# Nanobody design against bacterial ribosomal protein uL18

Target, bacterial large ribosomal subunit protein uL18 (possibly a single domain of it): MSLIRKKAQKTQRRVFRVRGNQFSRCEKPRITVFRSLANIYAQIIDDSTQKTLVSFSSLNLEKVQGDKKEVAKLVGLQLGKLAVEKAIKEVFFDRGRYKYHGRVKALADGLREAGLNF

Starting binder, a 120-residue nanobody (VHH): QVQLQESGGGLVQPGGSLRLSCTASESLSDFLVVGWYRQISGKERELVARIYIYLPKIDYSDSVKGRFTITRDNTKNTVYLQMNSLKRGDTAVYYCNAIAFEGYREVSIWGQGTQVTVSS

Here is the predicted structure of the unmutated complex.
């Protein structure tokens, strides 16, 4: 068994332990973001049940065009509206490995405009 | 079901002005984009102007820039198209359009249209 596999397995356990301990005690749903070159996707997770409550992707925007930041804001807006329909207002924004600017910040702005607090 | 009601069309001389209104049955905050398209006889429906509800962005077609102005009044759920310096080539049926989501699906909502005729 290679050293690389052992190292990757150990690293994965540390990440899971930190996130599990850090956020499950707050009882707030957690926003996670995934960003590719062309698209952005986000979901809101209930860490106590390990279930996704709502999600939304830039791939759902077919009739409205804009630059990548504009699209990210609309993704955040629609994700936030879906969350509010489920009575989700207080959340934790987990930017993960992304810096809080650019498309990630635009998505957050949309979530706040829809009525989420974080 | 969301409905869009246009009004304000009619007959006008070249150089004249008209203001079109599009009133939605729901709050404008339910839409991503609201705007105007027109269909000139024998042609496909084309964009005239559209206003983004949640972005500081307005699109105009090149043929109307400087002559037409789109605005909105959120308290009346209404979007306006002020059409100045009208030309015979502006004669068309003008349709209000809104883009919204039904759940995860992006949908297009159309009004019935209002006729604008520019004729001397």
């Amino acid at each position: 068994m290679s050293l690389i596999r052992k190292k990757a397995q150990k690293t994965q356990r540390r990440v899971f332990r930190v996130r599990g301990n850090q956020f499950s005690r707050c009882e707030k749903p957690r926003i996670t973001v995934f960003r590719s070159l062309a698209n952005i996707y986000a979901q809101i997770i209930d860490d106590s049940t390990q279930k996704t409550l709502v999600s939304f992707s830039s791939l759902n925007l077919e009739k409205v065009q804009g630059d990548k930041k504009e699209v990210a804001k609309l993704v955040g807006l629609q994700l936030g509206k879906l969350a509010v329909e489920k009575a989700i207002k207080e959340v934790f924004f987990d930017r993960g490995r992304y810096k809080y600017h650019g498309r990630v910040k635009a998505l957050a702005d949309g979530l706040r405009e829809a009525g989420l607090n974080f | 079901q969301v409905q869009l009601q246009e009004s304000g069309g009619g007959l006008v001389q070249p150089g004249g002005s008209l203001r079109l209104s599009c009133t939605a049955s729901e709050s404008l905050s339910d839409f991503l984009v609201v705007g105007w398209y027109r269909q000139i006889s024998g042609k496909e429906r084309e964009l005239v102007a559209r206003i983004y509800i949640y972005l500081p962005k307005i699109d105009y077609s090149d043929s109307v820039k400087g002559r037409f102005t789109i605005t909105r009044d959120n308290t009346k759920n209404t979007v306006y198209l002020q059409m100045n310096s009208l030309k015979r080539g502006d004669t068309a049926v003008y349709y209000c359009n809104a883009i919204a989501f039904e759940g995860y699906r992006e949908v297009s909502i159309w009004g019935q249209g209002t006729q604008v005729t520019v004729s001397s």

The site combines a target strand carrying Ser55 and Phe56, a loop from Leu61 to Asp67, and a helical face from Glu70 to Leu82. It mixes hydrophobic side chains with charged ones and with backbone groups available for hydrogen bonding. All three of the nanobody's CDR loops reach it.

Every structure and outcome here comes from prediction, and none from experiment. Residues are numbered sequentially along each chain, not by an antibody scheme. All mutations are in the binder, and each mutant is built on and compared with the current lead, initially the starting design.

## 1. Tyr54 to Val

Tyr54 in CDR2 lies against target Leu77, Lys81 and Glu113, and its backbone hydrogen-bonds to target Lys73. Valine brings a large predicted loss, and the binder cannot be placed reliably. The short side chain probably cannot span the surface that the ring covers.

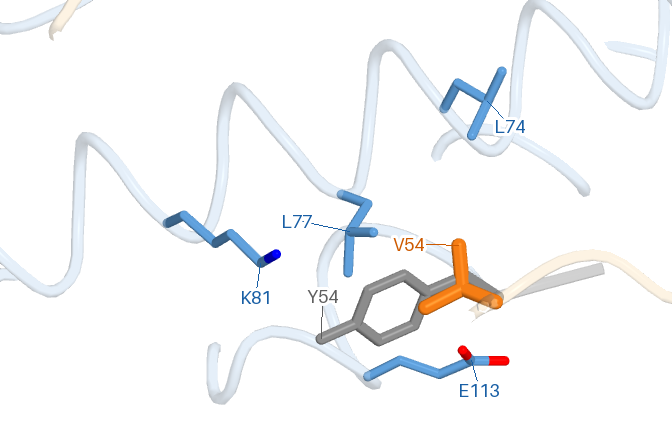
Tyr54 to Val near target Leu74, Leu77, Lys81 and Glu113, with the old side chain gray, the new one orange and target residues blue. Dashes in these pictures mark polar contacts in a single prediction; the text counts only contacts that most of the models share.

## 2. Phe101 to Tyr

Phe101 in CDR3 touches target Phe56, Asn60, Leu61 and Gln78. The tyrosine mutant ranks higher and becomes the current lead.

The ring keeps all these partners except Asn60, and binder Leu32 now reaches target Gln78. Meanwhile binder Tyr52 leaves target Val64, and hydrogen bonds disappear from binder Gly103 to target Gln78 and from binder Tyr104 to the target Ser55 backbone. A hydroxyl may suit this partly polar patch, but the contacts do not explain the gain.

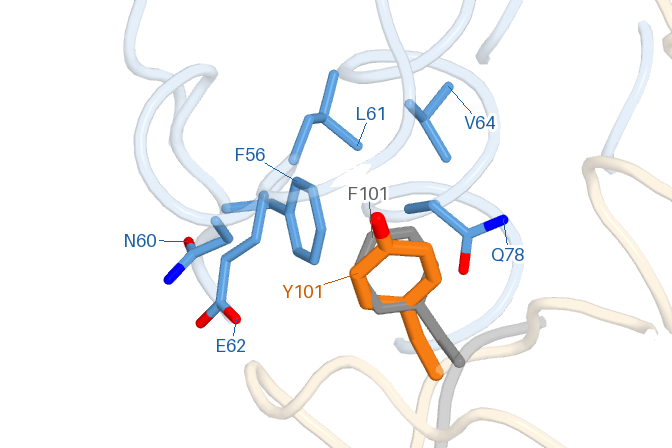
Phe101 to Tyr beside target Phe56, Asn60, Leu61 and Gln78.

## 3. Tyr104 to Phe

In the current lead, Tyr104 of CDR3 rests against target Ser55. Removing its hydroxyl makes the modelled interface deteriorate sharply, leaving no dependable binding geometry. Since the tyrosine's hydrogen bond to Ser55 is already absent, the cause is unclear.

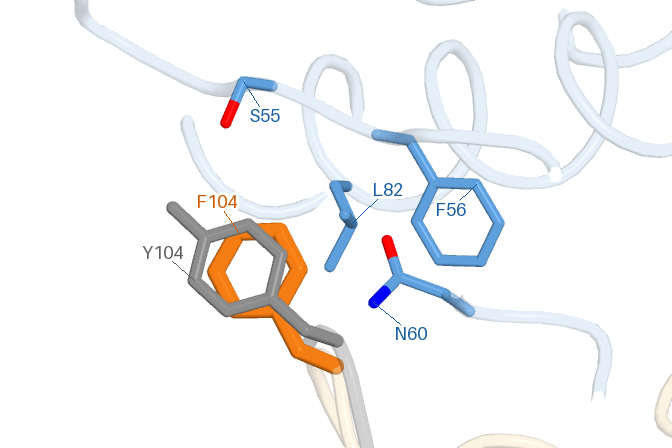
Tyr104 to Phe near target Ser55, Phe56, Asn60 and Leu82.

## 4. Leu55 to Lys

Binder Leu55 in CDR2 sits against Glu70, Lys73 and Leu74 of the target helix. The lysine mutant scores far below the lead, and its position on the target is uncertain. Although lysine could in principle pair with Glu70, it also brings positive charge near Lys73 and probably fits Leu74 less well.

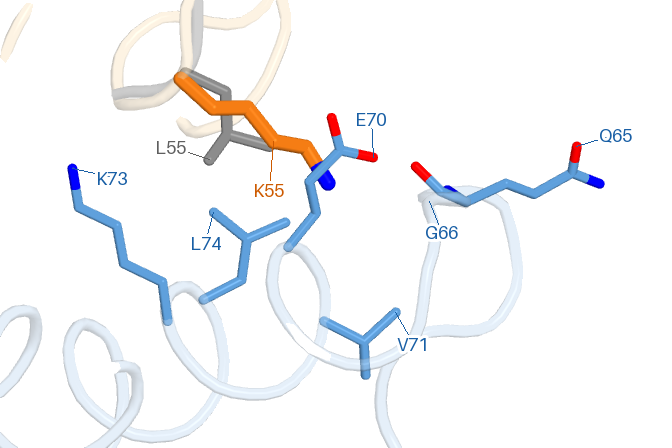
Leu55 to Lys, overlaid on the earlier design's pose, near target Glu70, Lys73 and Leu74.

## 5. Tyr104 to Ile

This mutation replaces the ring beside target Ser55 with a branched aliphatic group. The result is a predicted gain, and Ile104 joins Tyr101 in the current lead.

Isoleucine contacts target Phe56 instead, while binder Tyr54 loses touch with target Glu113. A compact hydrophobic group plausibly fits against Phe56 better than either ring does. Phenylalanine's result suggests that shape matters here as well as hydrophobicity.

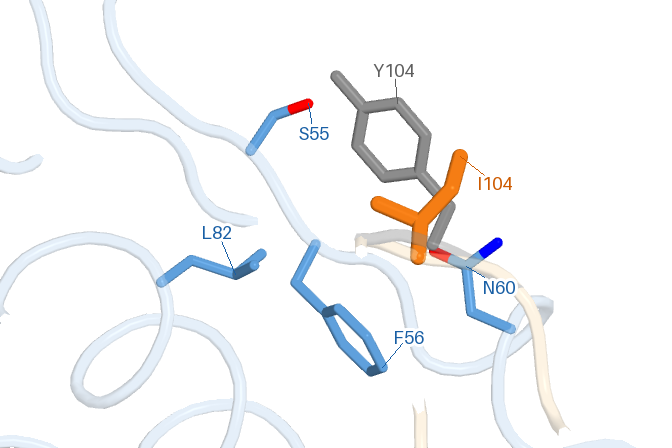
Tyr104 to Ile near target Ser55, Phe56, Asn60 and Leu82.

## 6. Tyr101 to Lys and Ile104 to Asn

Both binder residues touch target Phe56, and Tyr101 also meets target Leu61 and Gln78. The double mutant ranks much lower, with no trustworthy model of the complex. A charge and an amide are likely poor cover for this largely hydrophobic patch, though their effects cannot be separated.

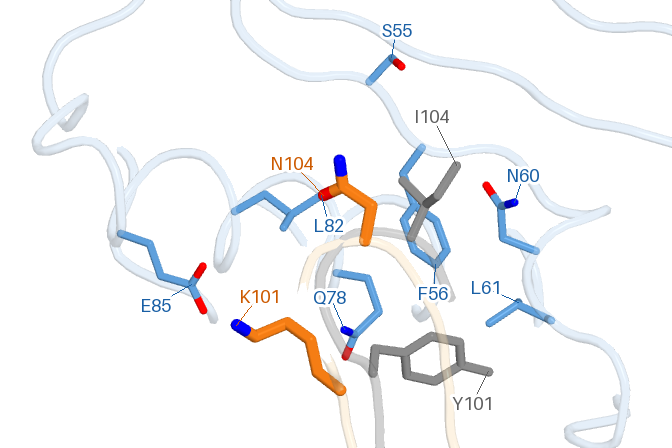
Tyr101 to Lys and Ile104 to Asn, overlaid on the earlier design's pose, near target Phe56, Leu61, Gln78 and Leu82.

## 7. Leu55 to Thr

Binder Leu55 now contacts target Glu70 and Leu74. With threonine the predicted loss is large, and the docking is unreliable. Threonine is uncharged, so charge alone cannot account for both results at this position. The simpler inference is that the helix favors leucine's hydrophobic bulk and shape.

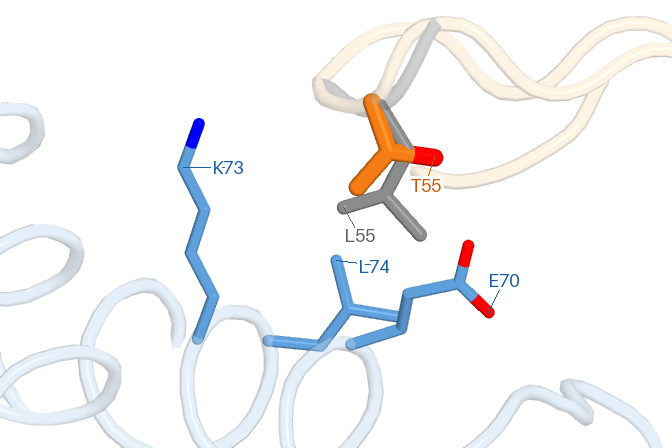
Leu55 to Thr, overlaid on the earlier design's pose, near target Glu70, Lys73 and Leu74.

## 8. Tyr52 to Arg and Gly103 to Pro

In the current lead, Tyr52 of CDR2 hydrogen-bonds to the backbone of target Gln65, while Gly103 of CDR3 only grazes target Phe56 and Leu82. Changing both scores far below the lead and leaves the binding mode unresolved. Arginine may not reproduce the tyrosine's bond, and proline may restrict a turn that glycine allows. Either could be responsible.

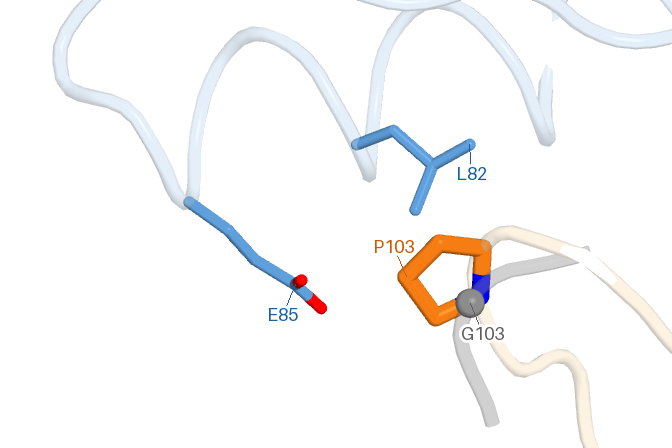
Gly103 to Pro, overlaid on the earlier design's pose, near target Leu82 and Glu85.

## 9. Tyr101 to Leu

Binder Tyr101 bridges target Phe56, Leu61 and Gln78. The modelled interface deteriorates greatly with leucine.

The new side chain retains Phe56 and Gln78 but misses Leu61, which binder Glu106 now touches. Binder Arg50 loses a hydrogen bond to the target Lys63 backbone, and binder Ile99 leaves target Val64. Relief of a like-charge approach between binder Glu106 and target Glu62 evidently does not compensate. Both phenylalanine and tyrosine reach Leu61, suggesting that an aromatic ring is needed to span the patch.

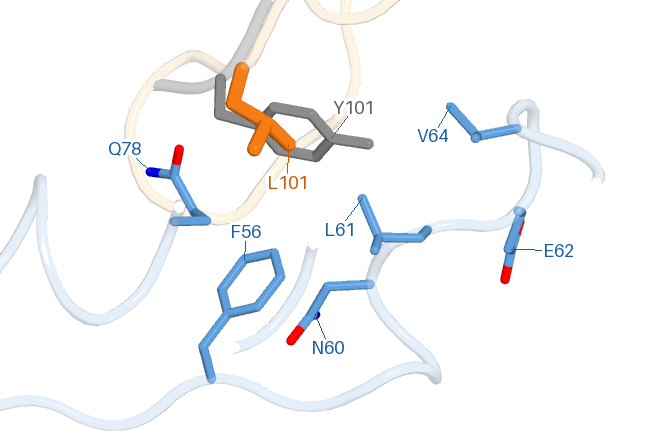
Tyr101 to Leu beside target Phe56, Leu61, Val64 and Gln78.

## 10. Ile99 to Val

Ile99 in CDR3 nestles against Lys63 and Val64 of the target loop. Valine, one carbon smaller, ranks lower, though by less than the earlier losses. It only brushes Val64 and no longer meets Lys63, while binder Tyr54 regains target Glu113. Isoleucine's extra reach seems to keep this part of the interface snug.

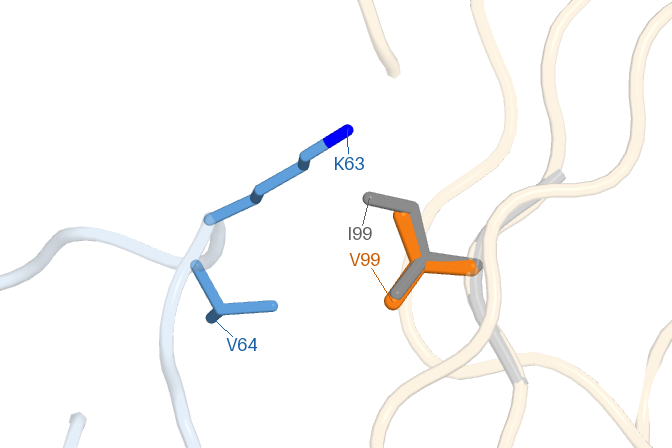
Ile99 to Val beside target Lys63 and Val64.

## 11. Tyr52 to Asn

This time binder Tyr52, with its hydrogen bond to the target Gln65 backbone, changes alone. A large predicted loss follows, and no credible placement emerges. Asparagine can form hydrogen bonds but is probably too short to make this one. Tyrosine holds its polar tip at the end of a long, rigid ring.

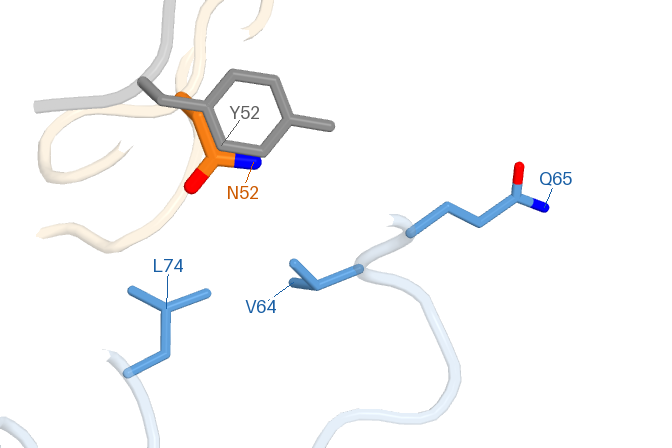
Tyr52 to Asn near target Val64, Gln65 and Leu74.

## 12. Leu32 to Tyr and Lys57 to Arg

Leu32 in CDR1 touches target Val64, Leu74 and Gln78, and Lys57 in CDR2 forms a salt bridge with target Glu70. This mutant scores above the current lead and replaces it, carrying both mutations forward.

Tyr32 gives up Val64 and lies along target Leu74, Leu77 and Gln78, hydrogen-bonding to both the side chain and backbone of Gln78. Arg57 keeps the salt bridge, and the backbone of binder Gly103 recovers its bond to Gln78. Tyrosine seems well matched to leucines flanking a polar residue, but neither mutation is tested alone, so the gain belongs to the pair.

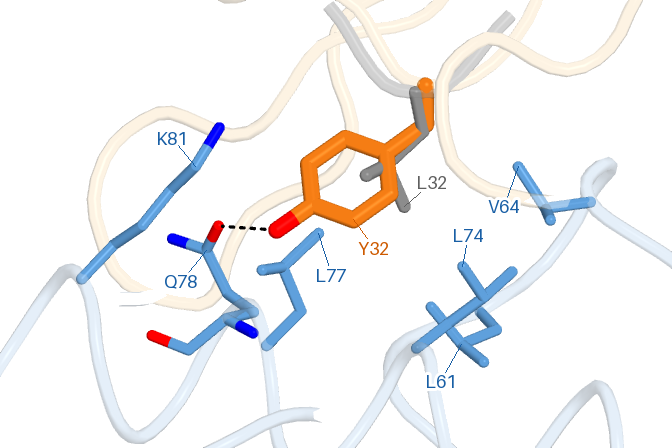
Leu32 to Tyr near target Val64, Leu74, Leu77 and Gln78.

## 13. Tyr32 to Ser

Binder Tyr32 covers target Leu74 and Leu77 and hydrogen-bonds to target Gln78. The serine mutant ranks far lower, and the model cannot settle on a binding geometry. Serine keeps a hydroxyl but presumably lacks the bulk to cover the helix. This argues for a large residue here, without showing how much of the preceding gain tyrosine supplies.

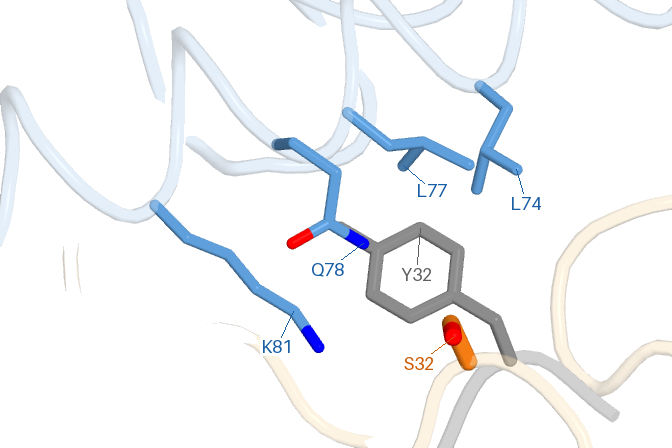
Tyr32 to Ser near target Leu74, Leu77, Gln78 and Lys81.

## 14. Leu55 to Ile and Ile99 to Thr

Binder Leu55 meets target Glu70, Lys73 and Leu74, while binder Ile99 meets target Lys63 and Val64. With both mutations, the modelled interface deteriorates severely and the pose becomes doubtful. Isoleucine branches closer to the backbone than leucine and may fit the helix poorly. Threonine is short like valine, and more polar. The pair does not reveal which change costs more.

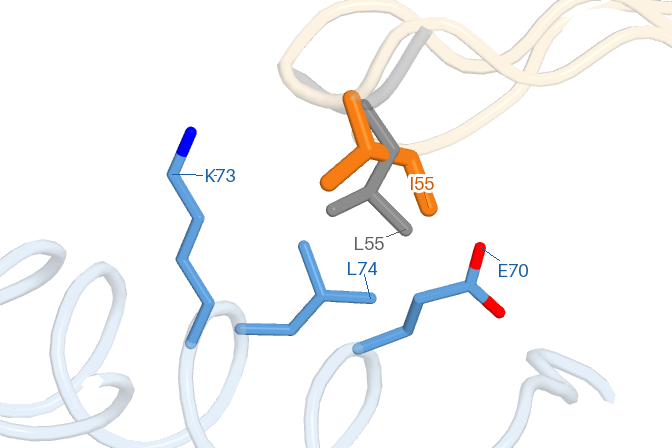
Leu55 to Ile, overlaid on the earlier design's pose, near target Glu70, Lys73 and Leu74.

## 15. Glu106 to Asp

Glu106 in CDR3 lies along target Glu62 and Lys63 and hydrogen-bonds to the backbone of both, despite sharing Glu62's charge. Aspartate gives a large predicted loss.

It keeps both backbone bonds and adds a salt bridge to Lys63. New hydrogen bonds also join binder Arg57 and Tyr101 to the backbones of target Gln65 and Asn60, respectively. However, side-chain packing against Glu62 is lost, as are the bonds from binder Tyr32 and Arg50 to the backbones of target Gln78 and Lys63. The shorter side chain may shift the binder's seating, but the contacts do not explain the size of the loss.

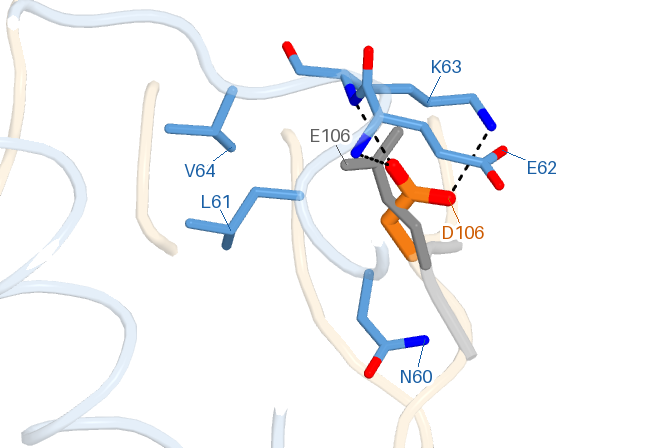
Glu106 to Asp beside target Leu61, Glu62, Lys63 and Val64.

## 16. Tyr54 to Pro

Binder Tyr54 now rests on target Leu77 and hydrogen-bonds to target Lys81, with its backbone still bonded to target Lys73. Proline scores far below the lead, and the complex cannot be modelled with confidence. Like valine, it removes the ring and hydroxyl, the likely shared cause. It may also distort CDR2.

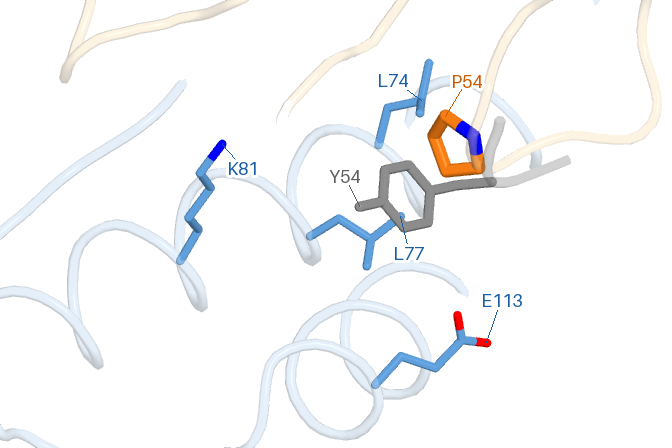
Tyr54 to Pro near target Leu74, Leu77, Lys81 and Glu113.

## 17. Tyr52 to Leu and Gly103 to Asn

Binder Tyr52 leans on target Gln65 and bonds to its backbone, while the backbone of binder Gly103 bonds to target Gln78. The double mutant ranks much lower.

Leu52 hardly reaches Gln65, although binder Arg57 picks up a bond to that residue's backbone. Asn103 preserves the bond to Gln78. Losing the tyrosine is a plausible cause, given the Asn52 result, but a cost from replacing glycine cannot be excluded.

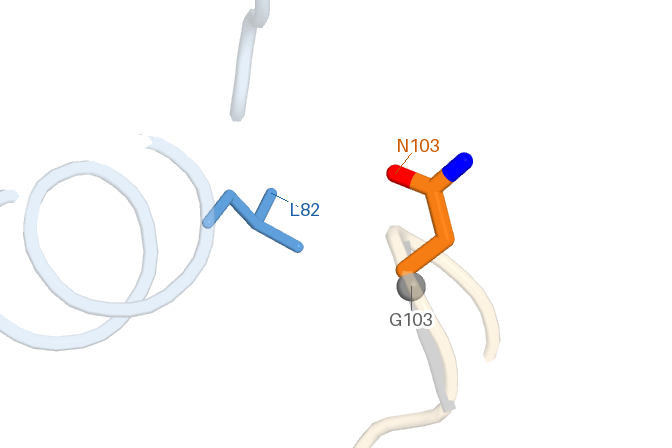
Gly103 to Asn near target Leu82.

## The best design and what the target favors

The best design is mutant 12, which carries Leu32 to Tyr, Lys57 to Arg, Phe101 to Tyr and Tyr104 to Ile. It ranks far higher than the start, and its interface is predicted with confidence.

Final sequence: QVQLQESGGGLVQPGGSLRLSCTASESLSDFYVVGWYRQISGKERELVARIYIYLPRIDYSDSVKGRFTITRDNTKNTVYLQMNSLKRGDTAVYYCNAIAYEGIREVSIWGQGTQVTVSS

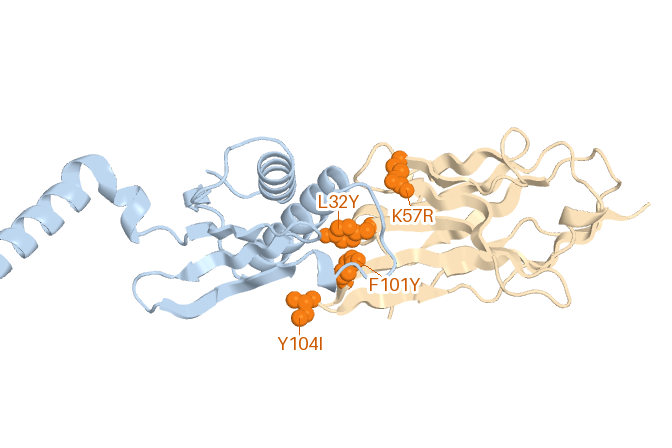
The whole final complex, with the target pale blue, the binder pale orange and side chains that differ from the start as orange spheres.

Along the target helix, the predictions favor large side chains that combine packing with hydrogen bonding: binder Tyr32 at target Leu74, Leu77 and Gln78, and binder Tyr54 at target Leu77 and Lys81. They also favor leucine at binder position 55, against target Leu74. A positive residue at binder position 57 pairs with target Glu70, with no separate evidence for arginine over lysine.

Around target Phe56, the preference is for an aromatic ring at binder position 101, best as tyrosine, and a compact hydrophobic isoleucine at 104. On the target loop, reach appears to matter: binder Tyr52 and Glu106 bond to the backbone, and binder Ile99 fills the space beside target Lys63 and Val64.

The predictions disfavor shortening these loop contacts, putting small residues at binder positions 32 and 54, and placing polar or charged residues at 55. Polar replacements at 101 and 104, and replacements of Gly103, fare poorly too, but are tested only in pairs. Even conservative swaps such as Glu106 to Asp can carry a large predicted cost, so an added salt bridge is not enough reason to expect a better binder.